The surface covered by the binder was a patch of helices and neighbouring loops, where nonpolar side chains lay among polar and charged ones. It belonged to a winged helix-turn-helix transcriptional regulator from Gammaproteobacteria, and the binder was a nanobody of 118 residues. Nothing was measured at the bench: every structure and every effect described here came from computational prediction.

Target sequence: MLSVIAQTLAQNAPVNASVNAPVNVTGLKTPEALLRLLHDNNQLTRQQLADILGKDVRTIARALAKLQQAGKLTRIGSDKTGHWEVHL

Starting nanobody: QVQLQESGGGLVQAGGSLRLSCAASGYSSIIYRMGWYRQAPGKEREFVAAIALVGRTRYADSVKGRFTISRDNAKNTVYLQMNSLKPEDTAVYYCAATSISNLKGLYWGQGTQVTVSS

Modelled complex:
């Protein structure tokens, strides 16, 4: 088991001018939380999403599949090296 | 840029309690993990406690049962309740955080001194 703190990494430099208010994705339904997380980092893996939301990876996989089927999300490339494209 | 500001350090007698706070500001994405490290003089910085966005916690064995980490996601603030303090807990306590936008990064606060006298 890898240490959670040893996995902490540098912040990207998002370009928006958002204020300092935190975003509480834990109050969102899973599909909306996934879209918000993938908007912030479109390279998150299914396992990373599961870890972040505290859910089983199969639950995450089903929710992602529903979003793809609804046209809200597209997977570009492989599970390991690809990324997500979030659609409005 | 994430900025972290610790508070709540000070001098306390052994057996006493302190509560540390760390507020994050200046960010534009979700703060994924927040936690605490500590460093005593002449020693390596060591992990104390961490809390994930969904509230899952992790503690160093040396503080388990005595320290409690919590967070307020609406305020992007993490707290460390330190009970049953021992002289061995004397250190500078550093807040640490990572954001969703870059899971490889670690932001550090400036540190707050905790001194436990016998």
């Amino acid at each position: 088991m890898l240490s959670v703190i040893a996995q902490t990494l540098a912040q990207n430099a998002p370009v928006n001018a958002s204020v300092n208010a935190p975003v509480n994705v834990t109050g969102l339904k899973t599909p909306e939380a996934l879209l918000r997380l993938l908007h912030d980092n479109n390279q998150l893996t299914r396992q990373q999403l599961a870890d972040i939301l505290g859910k089983d990876v199969r639950t995450i996989a089903r929710a992602l599949a529903k979003l793809q089927q609804a046209g809200k999300l597209t997977r570009i490339g492989s599970d390991k090296t690809g990324h997500w494209e979030v659609h409005l | 840029q994430v900025q972290l500001q610790e508070s709540g350090g000070g001098l306390v007698q052994a057996g006493g309690s302190l509560r540390l706070s760390c507020a994050a500001s200046g960010y534009s994405s979700i703060i994924y993990r927040m936690g605490w490290y500590r460093q005593a003089p002449g020693k390596e910085r060591e992990f104390v406690a961490a809390i994930a966005l969904v509230g899952r916690t992790r503690y160093a064995d040396s503080v388990k049962g005595r320290f409690t980490i919590s967070r307020d996601n609406a305020k992007n603030t993490v707290y460390l309740q330190m009970n049953s303090l021992k002289p061995e807990d004397t250190a500078v306590y550093y807040c640490a955080a990572t954001s969703i936008s870059n899971l490889k990064g670690l932001y550090w606060g400036q540190g707050t001194q905790v001194t436990v006298s016998s």

Residues were numbered sequentially along each chain, without an antibody numbering scheme. At the start, the nanobody's CDR1 loop lay against the target's P22, V23, V25, L37, D40 and I52. CDR2 met target V25, T26 and L53, and CDR3 reached target L37, N41, L44 and I52. Every replacement was made in the nanobody, and each design was compared with the current lead, the best design up to that point.

The first design combined Y27->N in CDR1 with S101->A in CDR3. Y27 had rested on target P22, while S101 had only grazed target D40 and N41. The result was a predicted gain, and this design became the current lead. N27 lightly touched target V19 and N20, and A101 kept the serine's faint contacts. As the binder shifted, its G26 formed a backbone-to-backbone hydrogen bond with target N20, and its I30 met target R36 but lost a backbone hydrogen bond to target D40. A smaller residue at 27 may have let CDR1 resettle, though either replacement could have been responsible.

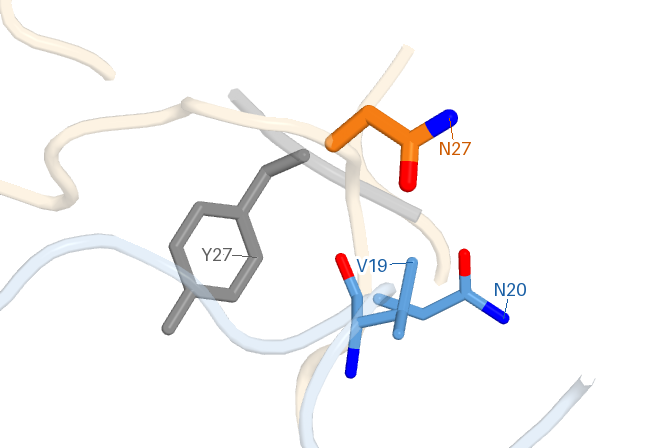
Close-up of Y27->N, with the old side chain in gray, the new one in orange and target residues V19 and N20 in blue. In every panel, a dashed line is a polar contact in that particular model; a bond that most other predictions lack is treated as absent in the text.

Next came N27->F and I31->M, both in CDR1. N27 had brushed target V19 and N20, and I31 had leaned on target P22. A large predicted loss followed. The binder could not be placed reliably, so there were no new contacts to read. Restoring a ring at 27, or trading a branched side chain for a flexible one at 31, may have unsettled the loop.

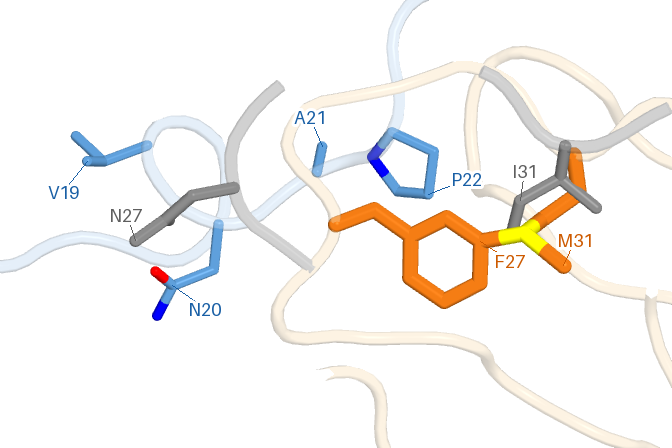
N27->F and I31->M beside target V19, N20, A21 and P22.

I100->Y changed a CDR3 residue that sat against target L37 and I52 and hydrogen-bonded through its backbone to target N41. This was a large predicted loss, with no dependable binding geometry. Because the replacement came alone, the blame was clear. A long, rigid ring with a polar hydroxyl probably fitted poorly where a compact hydrocarbon had nestled against other hydrocarbons.

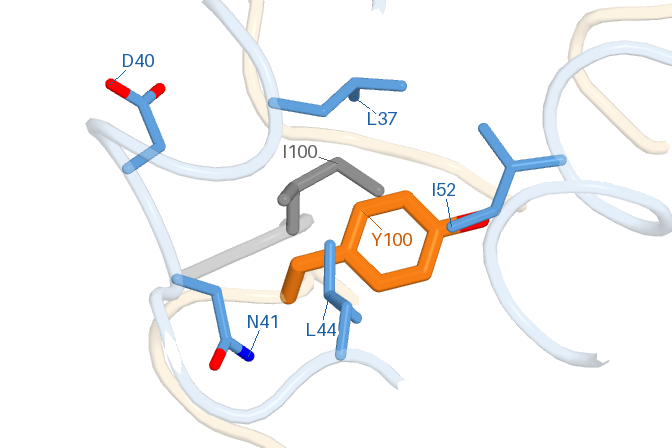
I100->Y among target L37, D40, N41, L44 and I52.

S29->G in CDR1 was paired with S99->T in CDR3. The backbone of S29 had hydrogen-bonded to that of target V23, and S99 had made no lasting contact. The pair brought a predicted gain and was carried forward. G29 only skimmed target P22, V23 and D40, and T99 stayed off the target. In the shifted pose, binder G26 lost its bond to target N20, but binder I30 recovered its backbone bond to target D40, and binder I100 also came to rest on D40. Glycine permits backbone angles that other residues resist, which may have helped seat I30, although its effect was not separated from the threonine's.

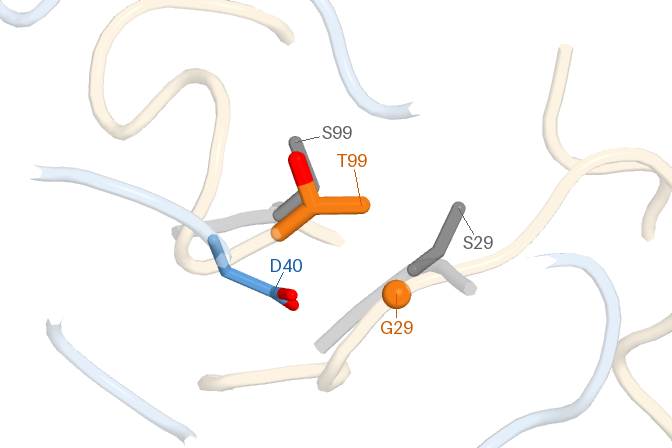
S29->G and S99->T, shown with target D40.

The next design carried R58->K in CDR2 and A101->I in CDR3. R58 had no persistent contact, and A101 lay at the fringe of target D40 and N41. The model returned a large predicted loss and no trustworthy pose. Lysine preserved the charge at 58, so the added bulk beside I100 was the more natural suspect, though an unproven one.

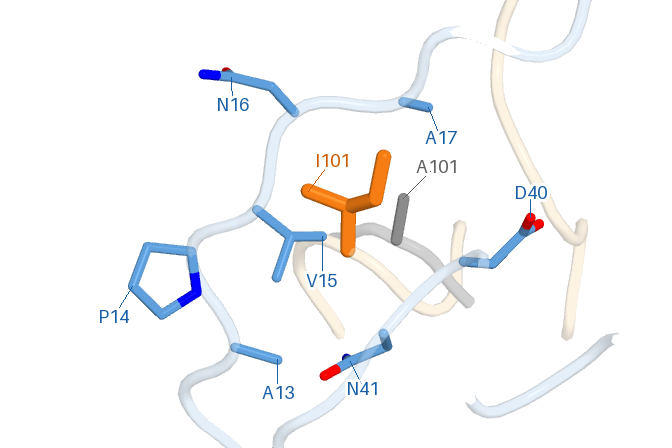
A101->I near target residues A13 to A17, D40 and N41.

Y32->L and L53->K altered CDR1 and CDR2 together. Y32 had pressed on target I52, and the binder's L53 on target V25 and T26. The outcome was a large predicted loss, with the binder's position left uncertain. Leucine offered less surface than the tyrosine ring, and lysine brought a charge to a largely nonpolar contact; either could have been costly.

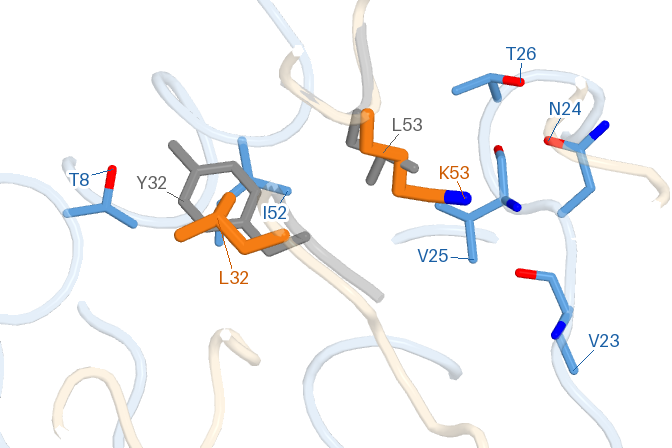
Y32->L and L53->K with target V23, V25, T26 and I52.

R58->N was then tried with L103->M in CDR3. R58 had been out of steady contact, while L103 had lightly touched target N41, L44 and Q48. This produced a predicted loss. N58 remained off the target and M103 settled against target L44 and I52, but the pose moved and binder I30 left target L37. Closer packing at the edge may have come at the expense of the centre.

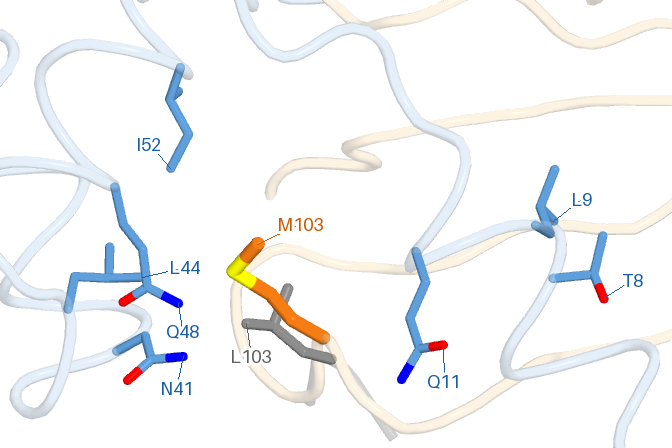
L103->M near target N41, L44, Q48 and I52.

N27->I and L103->V replaced two lightly engaged residues, the first near target V19 and N20, the second near target N41, L44 and Q48. Together they gave a large predicted loss. The binder shifted, yet I27 still grazed target N20 and V103 had the same neighbours as the leucine. Such small differences in contact did not explain the result.

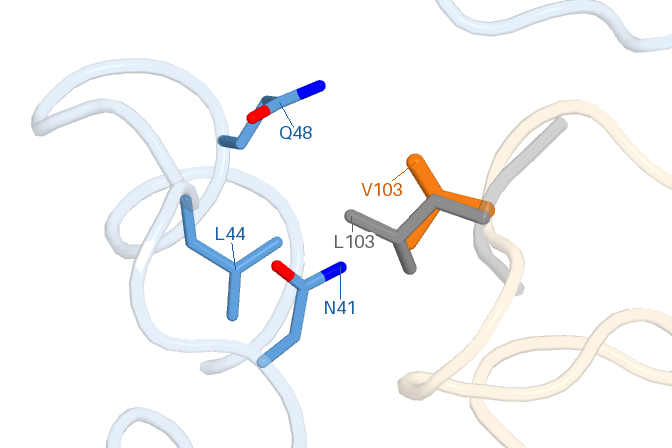
L103->V with target N41, L44 and Q48.

R58->G and G105->S, the latter in CDR3, involved residues with no regular target contact. A predicted loss resulted. The pose changed, but neither new residue engaged the target. Removing one glycine and adding another could have altered the loops' preferred shapes, though the contacts offered no explanation.

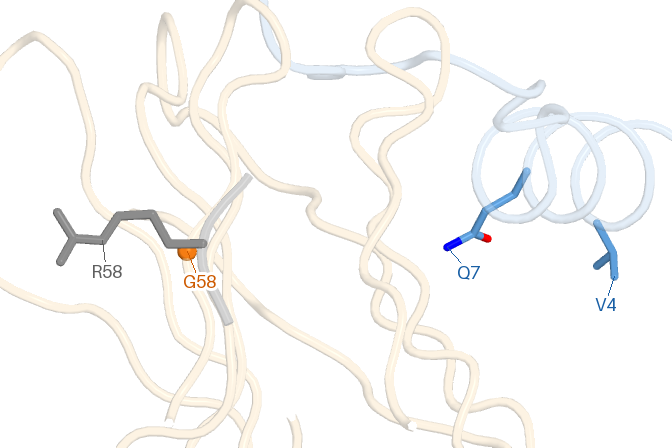
R58->G, shown with target V4 and Q7.

G26->Y placed a ring in CDR1 where the glycine had just brushed target N20. It yielded a predicted gain and became the current lead. Y26 made no steady contact with the target, and in the adjusted pose binder I30 lost its packing against target L37. The gain belonged to this replacement alone, but the contacts did not account for it; an indirect effect on the loop's shape was one possibility.

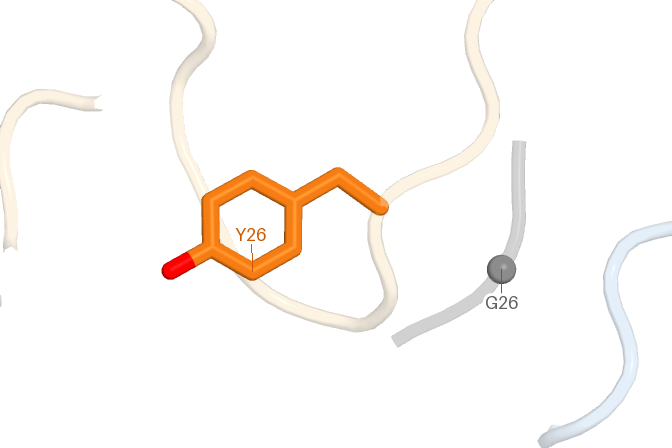
G26->Y, with no target residue close enough to be drawn.

N27->Y and I30->P followed, both in CDR1. N27 by now had no stable contact, whereas I30 lay against target V23, V25, R36 and D40 and made a backbone hydrogen bond to D40. The design suffered a large predicted loss and had no reliable placement. Proline lacks a backbone NH, constrains the chain and cannot reach as far as isoleucine. That made it the likelier cause, especially as the starting nanobody had bound with Y27 in the model.

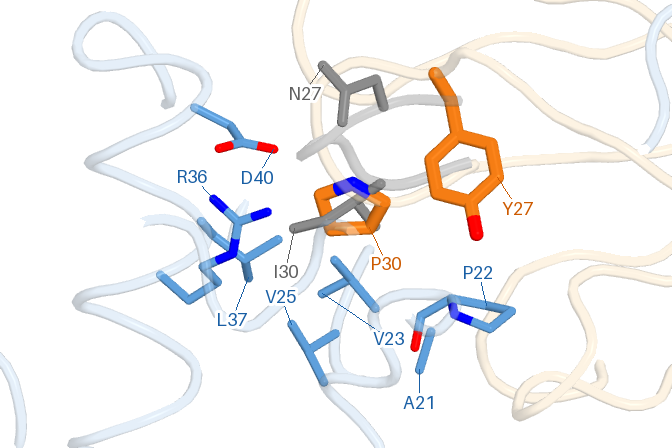
I30->P and N27->Y with target P22, V23, V25, R36, L37 and D40.

S28->D and G29->W changed adjacent CDR1 residues. The backbone of S28 had hydrogen-bonded to target R36, and G29 had skimmed target V23, R36 and D40. The predicted loss was large. D28 kept the backbone bond, but W29 found no steady partner, the binder moved, and its I30 stopped packing on target D40. The tryptophan may have distorted the loop, or the aspartate may have been repelled by the acidic D40.

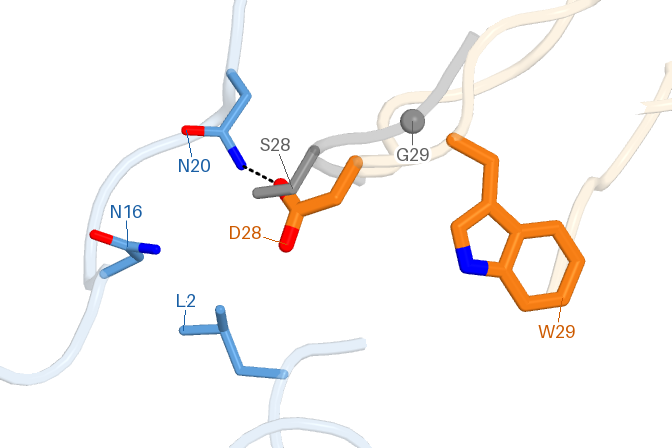
S28->D and G29->W, shown with target L2, N16 and N20.

I30->Y and V54->L enlarged two contact residues. I30 had been nested among target V23, V25, R36 and D40, and V54 in CDR2 had rested on target L53 and G54. A large predicted loss ensued, and no convincing complex emerged. Both sites may already have been filled, leaving little room for longer side chains.

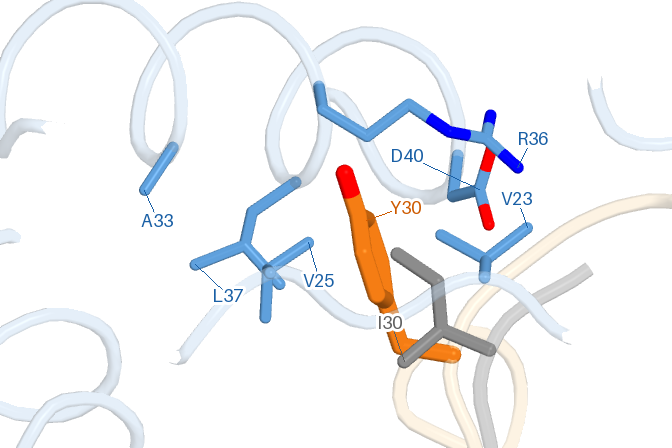
I30->Y among target V23, V25, A33, R36, L37 and D40.

M34->L exchanged a CDR1 residue that had no sustained contact with the target. The prediction was essentially unchanged, and the current lead was kept. L34 also stayed off the target, although binder I30 lost its packing on target D40. This position usually points into the nanobody's core, where a similar hydrophobic residue could plausibly serve as well.

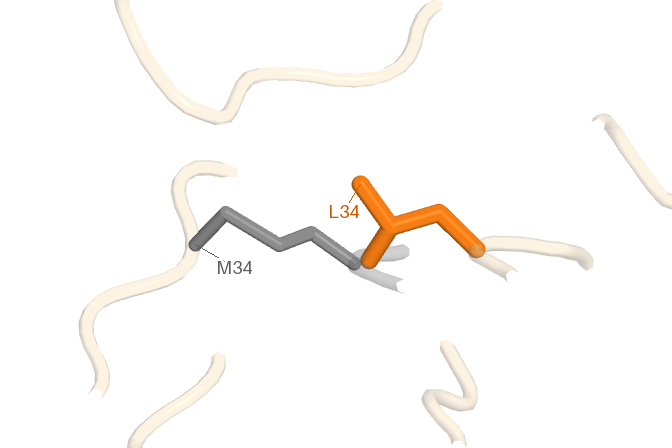
M34->L, with no target residue within drawing distance.

G29->W was next combined with V54->Q. G29 had lain lightly against target V23, R36 and D40, and V54 against target L53 and G54. The pair caused a large predicted loss and left the pose unresolved. Tryptophan may have crowded CDR1, while glutamine put a polar amide where valine had met the target's leucine.

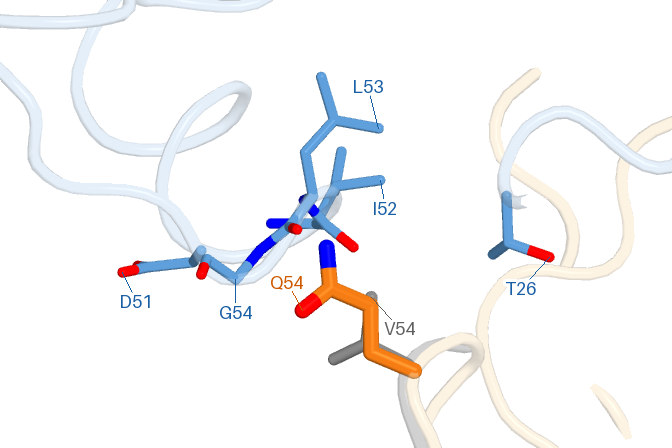
V54->Q near target T26, D51, I52, L53 and G54.

G29->V and A101->H replaced two small residues, G29 bordering target V23, R36 and D40, and A101 bordering target D40 and N41. Here the model gave a large predicted loss, without a credible pose. Each position directly adjoined a contacting isoleucine of the binder, so its faint contacts may have reflected a tight space more than a vacancy.

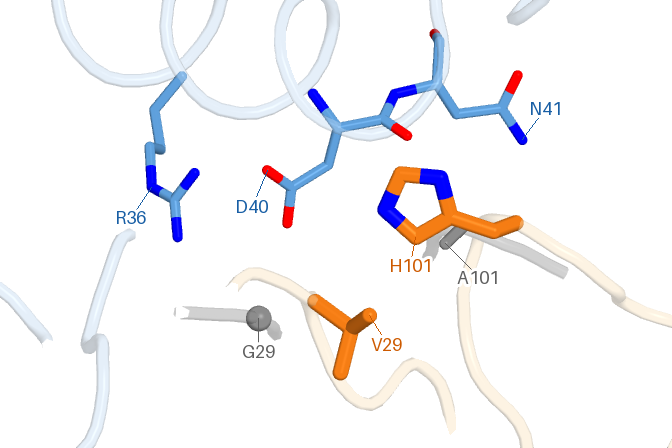
A101->H and G29->V around target R36, D40 and N41.

A52->D in CDR2 and L106->E in CDR3 introduced acids at positions that had not steadily touched the target. They delivered a predicted gain, and both entered the current lead. Neither new side chain engaged the target, but the pose shifted: binder I30 regained target L37, and binder R56 hydrogen-bonded to the backbone of target D51. The benefit was probably indirect and could not be assigned to either acid.

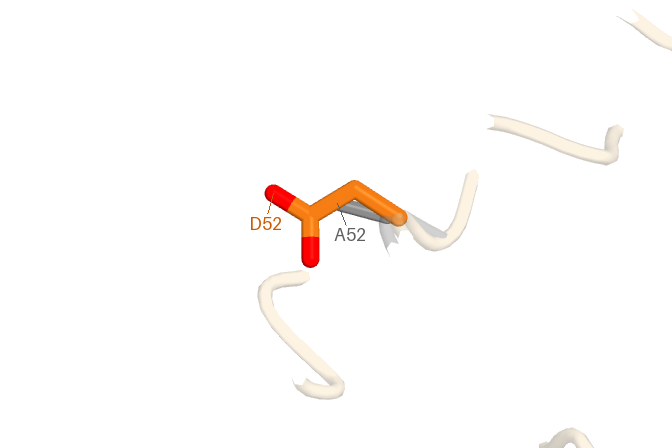
A52->D, with no target residue near enough to appear.

Y32->I and I100->F changed two residues that both rested on target I52. I100 also lay against target L37 and D40, with its backbone bonded to target N41. The result was a large predicted loss, with no reliable arrangement of the complex. Phenylalanine echoed the earlier tyrosine at 100, suggesting that ring size mattered even without a hydroxyl, though losing Y32 may have contributed.

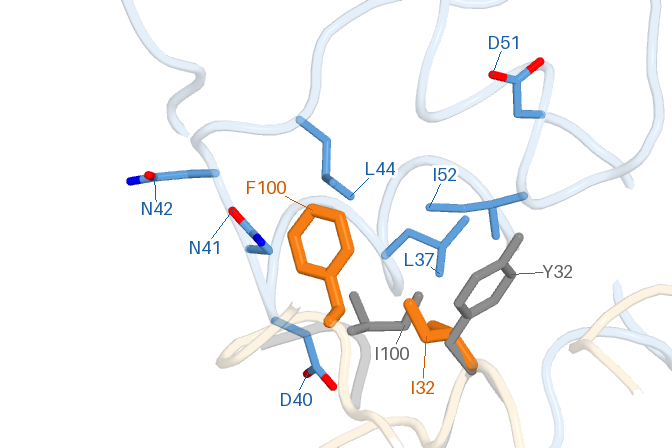
I100->F and Y32->I with target L37, D40, N41, L44 and I52.

The best design overall carried G26->Y, Y27->N, S29->G, A52->D, S99->T, S101->A and L106->E. It represented a large predicted gain over the start, and its interface was modelled with confidence.

Final nanobody: QVQLQESGGGLVQAGGSLRLSCAASYNSGIIYRMGWYRQAPGKEREFVAAIDLVGRTRYADSVKGRFTISRDNAKNTVYLQMNSLKPEDTAVYYCAATTIANLKGEYWGQGTQVTVSS

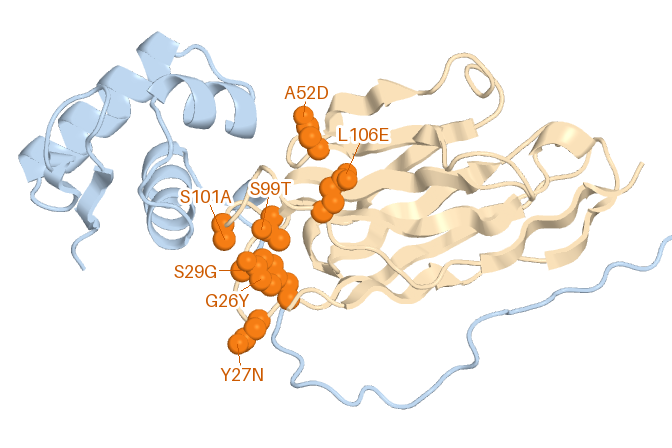
The whole final complex, with the target in pale blue, the binder in pale orange and side chains that differ from the start as orange spheres.

For this target, the predictions favored compact, branched hydrocarbons at the centre of the interface. Binder I30 covered target V23, V25, R36, L37 and D40, and binder I100 covered target L37, D40 and I52. Around them, the preferred residues were an aromatic Y32 on target I52, a nonpolar L53 on target V25 and T26, and a small V54 on target L53. Hydrogen bonds ran from the binder's backbone at S28, I30 and I100 to target R36, D40 and N41, respectively. Binder R56 added one to the backbone of target D51, while in the framework N73 bonded to target T26 and N76 rested on target P22.

The predictions also favored small residues beside the two isoleucines, glycine at 29 and alanine at 101, along with keeping N27, R58 and L103. The changes to avoid were rings at 100, a ring or proline at 30, bulk at 29 or 101, and charged or longer side chains at 53 and 54. Of these warnings, only the one against tyrosine at 100 rested on a lone replacement. The predicted gains came from leaving the central side chains intact and adjusting the loop residues around them.